A lone histidine, able both to donate and to accept hydrogen bonds, closes an otherwise hydrophobic stretch of helix in the target, a bacterial THAP4-like heme-binding beta-barrel domain-containing protein. Variants of an 88-residue helical minibinder were ranked against this protein, each step being compared with the best design so far, termed the parent. Binding was never measured, and all structures and effects described here were computational predictions.

The target sequence was: MKRAINLLALVLLLAAPPLTQAQQGLPATAAPKEAAQFDFLIGQWEVELSPKVNGLAAMIHGTPRLQGSWKAWRAFDGYGIDDELRVFDGSGNPVSLSHAQRIYDGKTQRWLINSLDVYRARFSAASAQWQNGEMRLNGTGSTNEGKPMLTRSRFYEITPERFRMQQDRSLDNGASWDEAVLTITAKRIAAKAPR

The starting binder, which could not be placed reliably on the target, was: MRRRLSEAEIRRLARLGVDNDEGGIRAFFREVGLSDEDLRDVLQFMEENDAFYAFVAERRGHAGKADPEELRAEMKASFVDFLRIIFQ

Predicted complex (target, then binder):
Amino acid sequence: MKRAINLLALVLLLAAPPLTQAQQGLPATAAPKEAAQFDFLIGQWEVELSPKVNGLAAMIHGTPRLQGSWKAWRAFDGYGIDDELRVFDGSGNPVSLSHAQRIYDGKTQRWLINSLDVYRARFSAASAQWQNGEMRLNGTGSTNEGKPMLTRSRFYEITPERFRMQQDRSLDNGASWDEAVLTITAKRIAAKAPR
Amino acid sequence: MRRRLSEAEIRRLARLGVDNDEGGIRAFFREVGLSDEDLRDVLQFMEENDAFYAFVAERRGHAGKADPEELRAEMKASFVDFLRIIFQ
Repeated sequence: MKRAINLLALVLLLAAPPLTQAQQGLPATAAPKEAAQFDFLIGQWEVELSPKVNGLAAMIHGTPRLQGSWKAWRAFDGYGIDDELRVFDGSGNPVSLSHAQRIYDGKTQRWLINSLDVYRARFSAASAQWQNGEMRLNGTGSTNEGKPMLTRSRFYEITPERFRMQQDRSLDNGASWDEAVLTITAKRIAAKAPR
Repeated sequence: MRRRLSEAEIRRLARLGVDNDEGGIRAFFREVGLSDEDLRDVLQFMEENDAFYAFVAERRGHAGKADPEELRAEMKASFVDFLRIIFQ
């Protein structure tokens, strides 16, 4: 049974090597204007992630604090973004590696998101809408034990230098929600000088 | 949380918990005379501790450091610590 850490895997996004294109000079043409709604994520971020440890186990294990690197870039001829999230524990051990493709579909007025969790070899899907200054996502997935689950997430308190993200989980097809099973605080960082 | 169990009783209950032996846990509670509220707490901790250590096991597997016997010993130690808080 996994409650806190499986939920990281569902939200988490994967990097693939060298899909690297700084998309300077591409035509800013046919893509819908709404494709800019995820522009806040573009760049490099240092993140702190806090999975919830529910109930009595928290008396023994506390609340884990994880660190991560989140990178996102404009892709898909301006229809969306591509991103990578790497998560480590306090000793530097890898916890997860994920990659997402996020594109705006003008016909449905929603974002379509496909996520890959590399270490768990799982794809998952979500849709999203920009609402009231927040990006709000609804997704599906499964626990590590294979049980179906729903997720809902929001990116909020979005500024050029910071954002927060909260994910909730339902194990009963939306009848009830375990809130804030994952929270993320992100700070934008400058591109590193070459080593 | 003021109930007292001996160390031997605590270790026995922790072993049942690590083994996910709900029937054994319920029989233990009947034998010792512990409350249904305490039973609910122990079963809840068992489930939550399993989830925590499933995450630990997964990380160690990704790092090439899997050791099932070490993991089981840590799970039991955590269970013992919890039971000491509740029953001592």

The first step, Gln44→Asn in helix 3 of the binder, was predicted to weaken binding. The mutation kept the amide but shortened its reach, and asparagine is generally less comfortable in a helix. As neither design had a dependable position on the target, no particular contact could be held responsible.

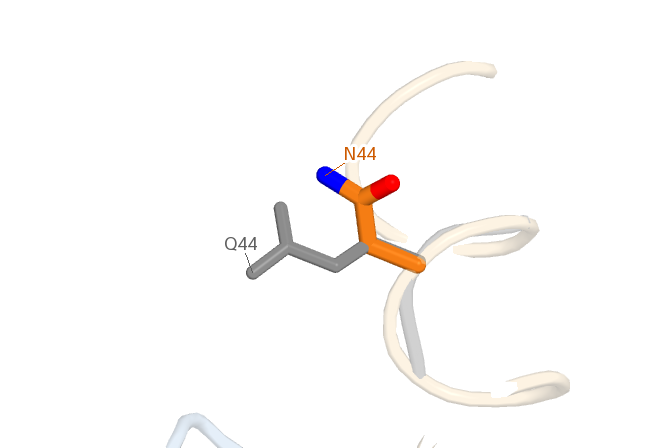
Gln44→Asn with the old binder superposed on the new pose, the old side chain gray and the new one orange; target residues, blue in close-ups, are too distant to appear. Throughout, dashed lines are the polar contacts of just the one model drawn; the discussion ignores those that don't recur across predictions.

With Asp41→Glu/Phe52→Tyr/Phe55→Glu, all in helix 3, the modelled interface deteriorated. One acid was lengthened, one ring gained a hydroxyl and another ring gave way to a carboxylate. The loss of hydrophobic surface may have mattered, but the binding mode remained uncertain and the three effects could not be separated.

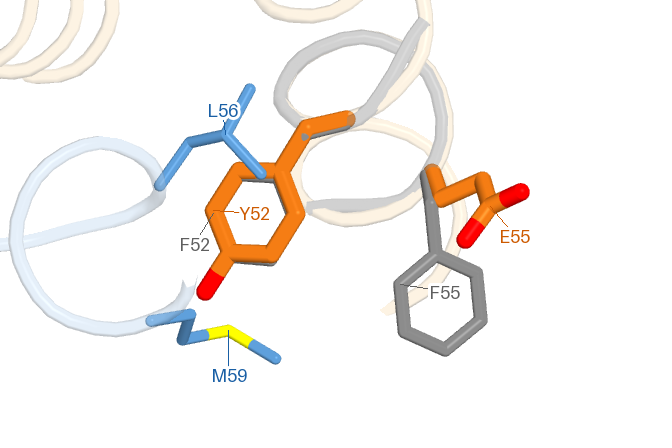
Phe52→Tyr and Phe55→Glu near target Leu56 and Met59, with the old binder superposed on the new pose.

Asp41→Asn/Arg59→Pro/Phe82→Pro was predicted to weaken binding. It put prolines into helices 3 and 4 of the binder, and because proline lacks the backbone NH that helical hydrogen bonding requires, distortion was a plausible cause. There was still no reliable complex to inspect.

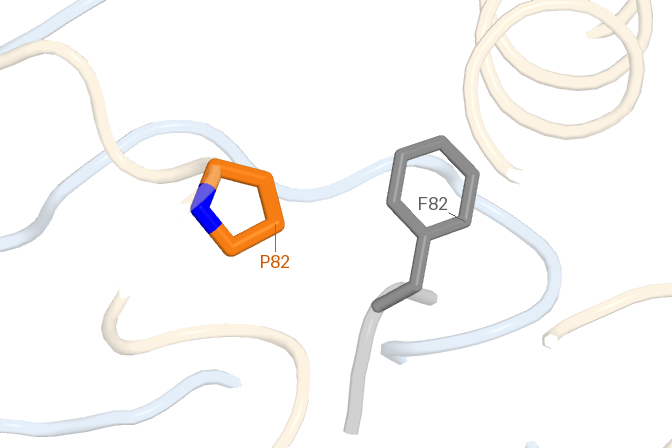
Phe82→Pro, with the old binder superposed on the new pose.

Asp81→Lys, in helix 4, improved the modelled interface and was carried forward. The binder now adopted a well-defined position, with Lys81 lying against target Ile60. Lysine carries its charge at the end of a hydrocarbon chain, which probably suited this nonpolar neighbour better than the short, charged aspartate had.

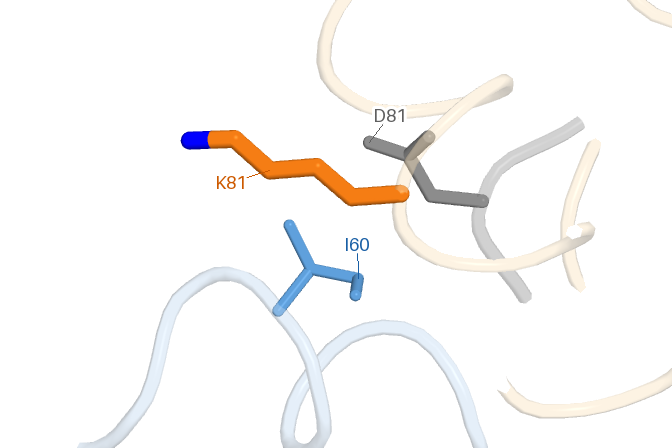
Asp81→Lys beside target Ile60.

On this new parent, Gln44→Glu was predicted to weaken binding. Gln44 had rested against target Leu56, whereas the variant could no longer be positioned with confidence. The two side chains are almost identical in shape, which suggested that the cost lay in bringing a negative charge beside the leucine.

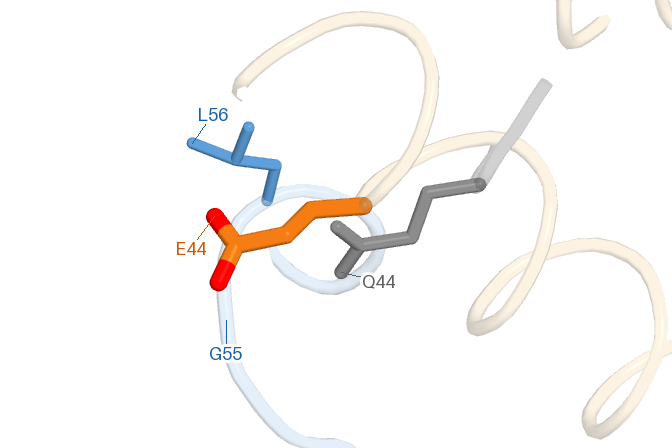
Gln44→Glu with target Gly55 and Leu56.

The combination Gln44→Glu/His62→Phe/Val80→Glu was predicted to strengthen binding, and all three mutations passed into the parent. In helix 3, His62 had touched only target Tyr119, while Phe62 lay against Pro94, Val95, Tyr119 and Arg120. Glu44 kept the contact with target Leu56, and position 80 in helix 4 had no consistent partner before or after. Elsewhere, binder Ala63 parted from target Asn93, and binder Phe82 from target Met59. Fuller burial of a nonpolar ring was the likeliest source of the gain, although no variant isolated it.

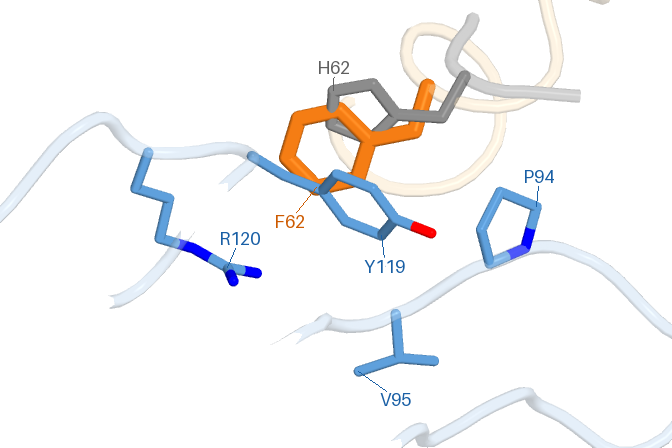
His62→Phe among target Pro94, Val95, Tyr119 and Arg120.

After Phe62→Val/Ala63→Tyr/Ser78→Phe, the modelled interface deteriorated sharply. In the parent, Phe62 had occupied the patch around target Tyr119, Ala63 had met Pro94, and Ser78 had only grazed Ile60 and His61. The variant had no dependable binding mode. Valine may have underfilled the patch, or the two new rings may have crowded places that small residues had fitted.

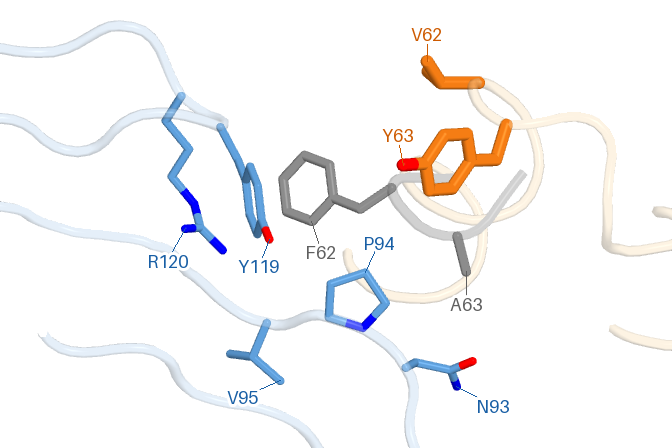
Phe62→Val and Ala63→Tyr, superposed on the parent's pose, with target Asn93, Pro94, Val95, Tyr119 and Arg120.

Tyr53→Asp was predicted to weaken binding greatly. The tyrosine, in helix 3, had leaned on target His61, and without it the placement of the binder became uncertain. An aromatic ring offers a histidine a broad surface, which a short carboxylate presumably could not replace.

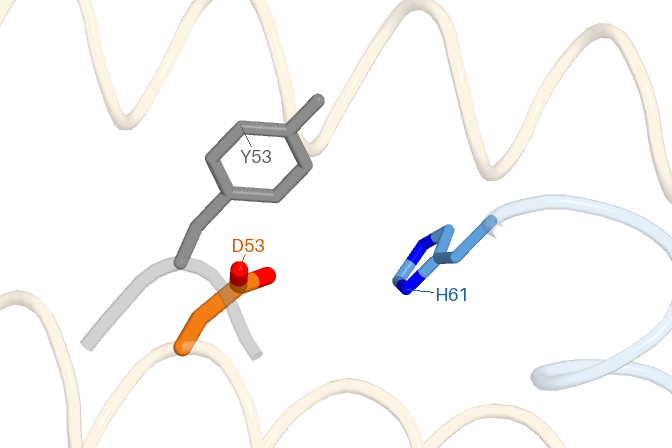
Tyr53→Asp beside target His61.

The next step, Phe45→Tyr in helix 3, caused the modelled interface to deteriorate. Both rings contacted target Leu56, Ala57 and Ile60, and binder Ser78 even gained a hydrogen bond to target His61, so the contacts did not explain the result. One possibility was the cost of removing water from a hydroxyl in such nonpolar surroundings.

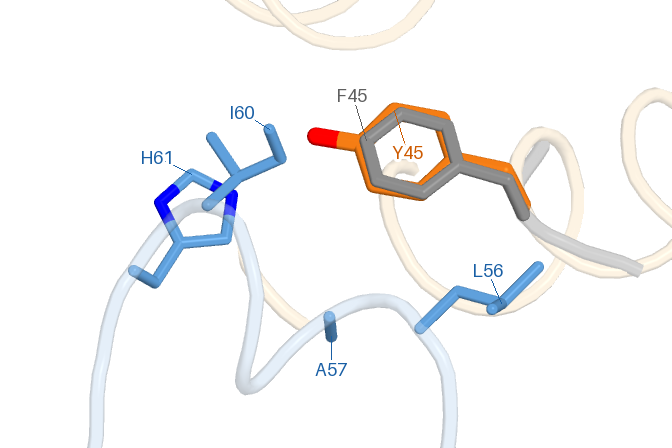
Phe45→Tyr with target Leu56, Ala57, Ile60 and His61.

Glu48→Phe, one turn further along, was predicted to weaken binding severely. Glu48 had sat against target Gly55 and hydrogen-bonded to the backbone of Leu56 and Ala57. These residues begin the target helix, where free NH groups and the helix dipole typically favor a carboxylate. Phenylalanine cannot supply such a cap, which may be why the variant had no well-defined position.

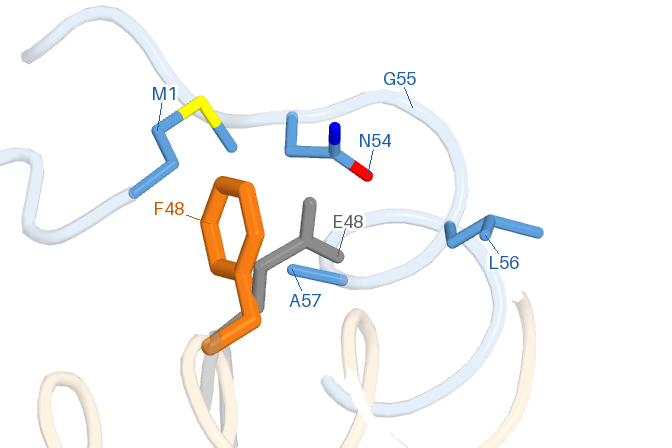
Glu48→Phe near target Asn54, Gly55, Leu56 and Ala57.

Glu44→Gln was predicted to strengthen binding, and this variant became the parent. Either residue contacted target Leu56, so the difference probably reflected charge more than packing. The result mirrored the earlier exchange in the opposite direction: in both backgrounds, the neutral amide of the starting sequence ranked above the acid.

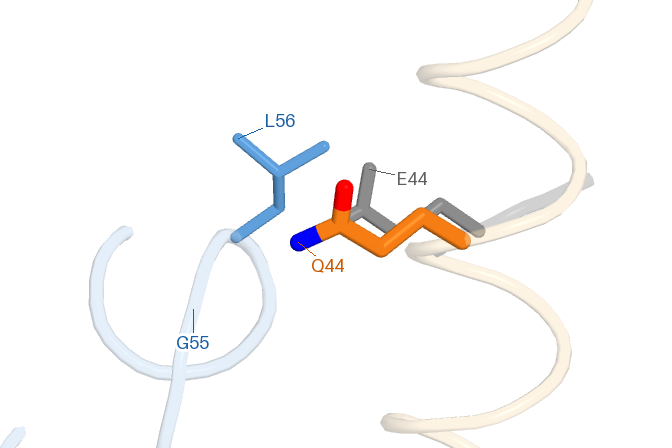
Glu44→Gln with target Gly55 and Leu56.

When Tyr53→Leu was introduced, the modelled interface deteriorated. Leucine only brushed target His61, against which the tyrosine had packed. The penalty was milder than that of aspartate on the previous parent, consistent with a nonpolar side chain replacing part of what the ring provided.

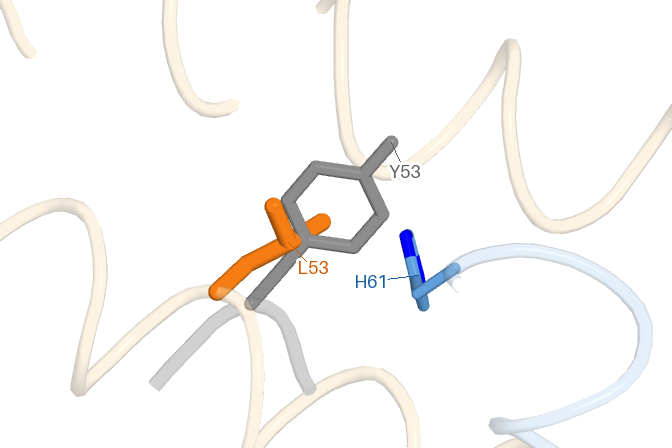
Tyr53→Leu beside target His61.

Phe52→Tyr left predicted binding essentially unchanged, and the parent was retained. Both rings lay against target His61, and binder Ile85 made closer contact with target Met59 without evident benefit. Unlike position 45, this site appeared to accommodate a hydroxyl, perhaps because its neighbour on the target was polar.

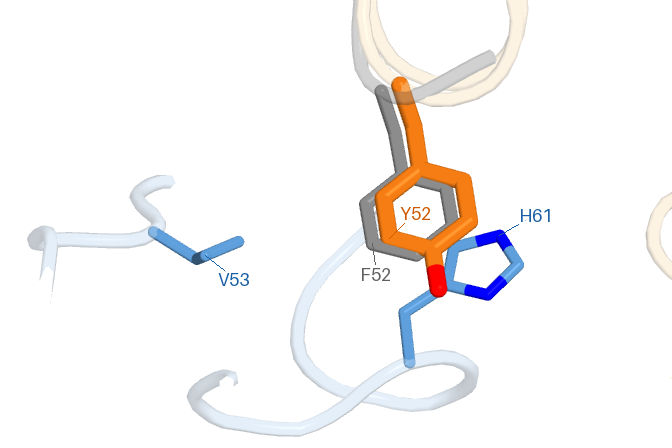
Phe52→Tyr with target Val53 and His61.

Phe29→Lys, in helix 2, was predicted to weaken binding markedly. Phe29 had made no persistent contact with the target, yet the variant could not be placed reliably. The effect was therefore probably indirect: the ring may have helped hold the binder's helices together, a role for which a charged residue is poorly suited.

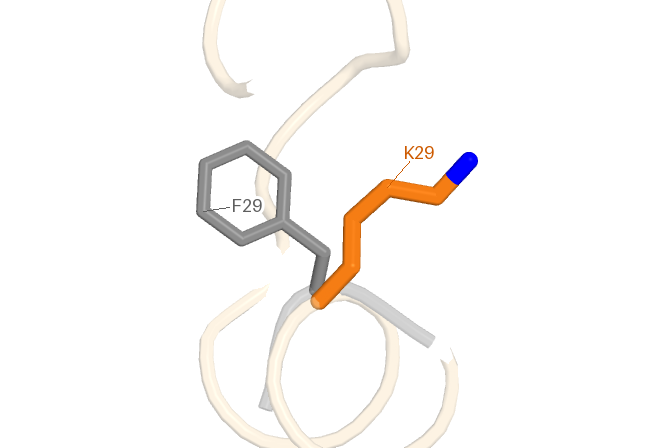
Phe29→Lys, with the variant superposed on the parent's pose.

With Gln44→Arg/Lys81→Ala/Ile85→Glu, the modelled interface deteriorated substantially. Positions 44 and 81 still touched target Leu56 and Ile60, respectively, and Glu85 lay against Met59, where Ile85 had only skimmed Met59 and Ile60. The contacts alone thus gave little explanation. New charges beside hydrophobic residues and the smaller surface of alanine could each have contributed.

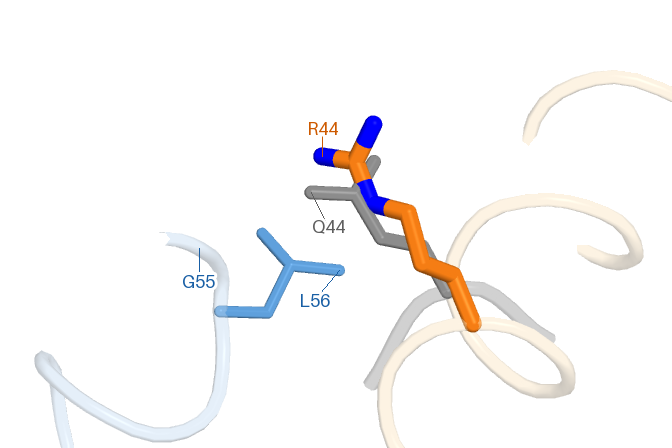
Gln44→Arg with target Gly55 and Leu56.

Phe45→Ile was predicted to weaken binding greatly. The phenyl ring had spanned target Leu56, Ala57 and Ile60, and with isoleucine the binding mode became uncertain. Hydrophobicity alone was apparently insufficient, since the shorter, branched side chain fared poorly, while tyrosine had at least preserved the contacts.

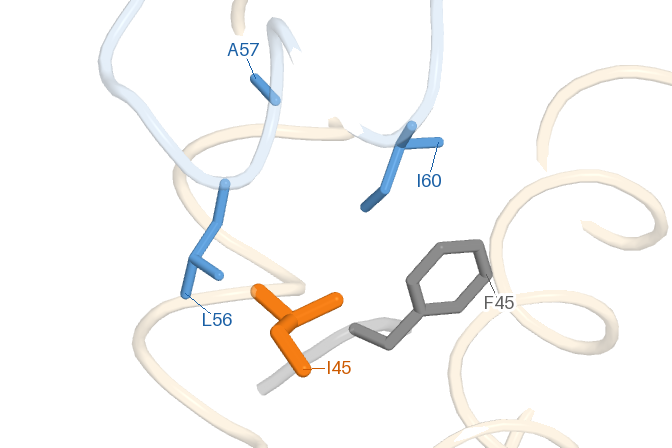
Phe45→Ile with target Leu56, Ala57 and Ile60.

Glu48→Asn/Lys65→Gln/Ser78→Gln brought a large deterioration of the modelled interface. In the parent, Glu48 had capped the target helix, Lys65 in the loop after helix 3 had hydrogen-bonded to target Asn93, and Ser78 had lightly touched Ile60 and His61. No trustworthy arrangement emerged for the variant. A shorter, neutral asparagine would be expected to make a poorer cap, but the other mutations may have shared the blame.

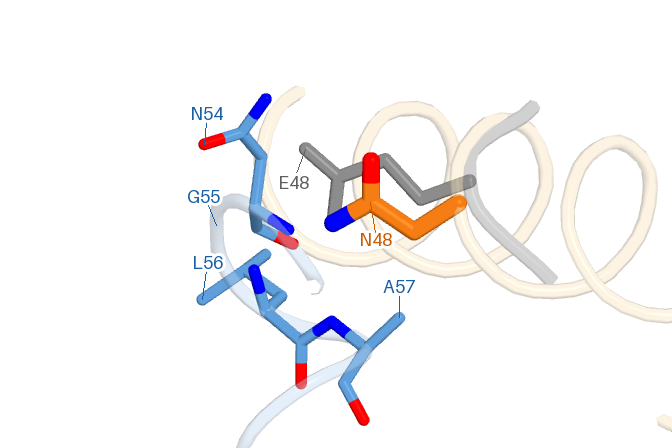
Glu48→Asn, superposed on the parent's pose, with target Asn54, Gly55, Leu56 and Ala57.

Glu48→Trp was predicted to weaken binding severely. The indole found contacts with target Ala57 and His61, but the backbone hydrogen bonds disappeared, and binder Asp41, Gln44 and Phe45 all lost touch with target Leu56. The bulky ring seemed both to remove the cap and to disturb the packing around it.

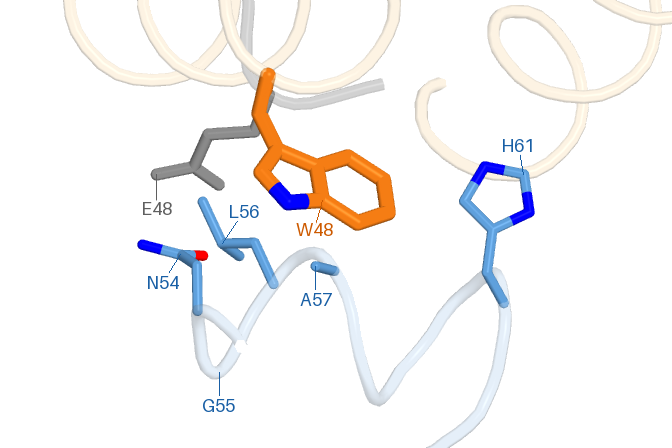
Glu48→Trp with target Asn54, Gly55, Leu56, Ala57 and His61.

The best design overall was the parent obtained at the Glu44→Gln step, which differed from the start by His62→Phe/Val80→Glu/Asp81→Lys. It was predicted to bind far more strongly than the starting binder, and its interface was modelled with confidence.

Its sequence was: MRRRLSEAEIRRLARLGVDNDEGGIRAFFREVGLSDEDLRDVLQFMEENDAFYAFVAERRGFAGKADPEELRAEMKASFEKFLRIIFQ

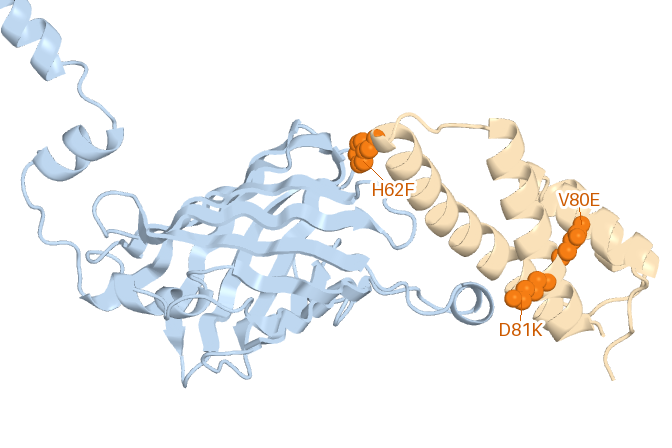
The whole final complex, with the target pale blue, the binder pale orange and the side chains that differ from the start as orange spheres.

Taken together, the predictions favored a binder that engaged two patches of the target, mainly through helix 3. At the first, the target helix from Leu56 to His61, they favored phenylalanine at binder position 45 against the hydrophobic face, glutamate at 48 to cap the backbone, and neutral glutamine at 44 beside Leu56. Target His61 was best served by aromatic rings, tyrosine at 53 and either phenylalanine or tyrosine at 52, and it also hydrogen-bonded to binder Asn49. From helix 4, lysine was preferred to aspartate at 81 beside target Ile60, while Phe82 covered Leu56, Met59 and Ile60.

At the second patch, the favored design set Phe62 against target Pro94, Val95, Tyr119 and Arg120, with Phe55 on Val95 and Ala63 on Pro94. Around these, binder Glu58 formed a salt bridge with target Arg120 and a hydrogen bond with Asn144, binder Arg59 paired with Asp89, and binder Lys65 bonded to Asn93. None of these positions was varied alone, so their individual requirements were less certain.

The predictions disfavored replacing the capping glutamate with a ring, removing the rings at 45 or 53, adding a hydroxyl at 45, shortening or acidifying residue 44, and placing lysine at 29, even though that position lay outside the interface. On the weaker evidence of combined mutations, they also argued against prolines within the helices and further charges along the target's hydrophobic helix.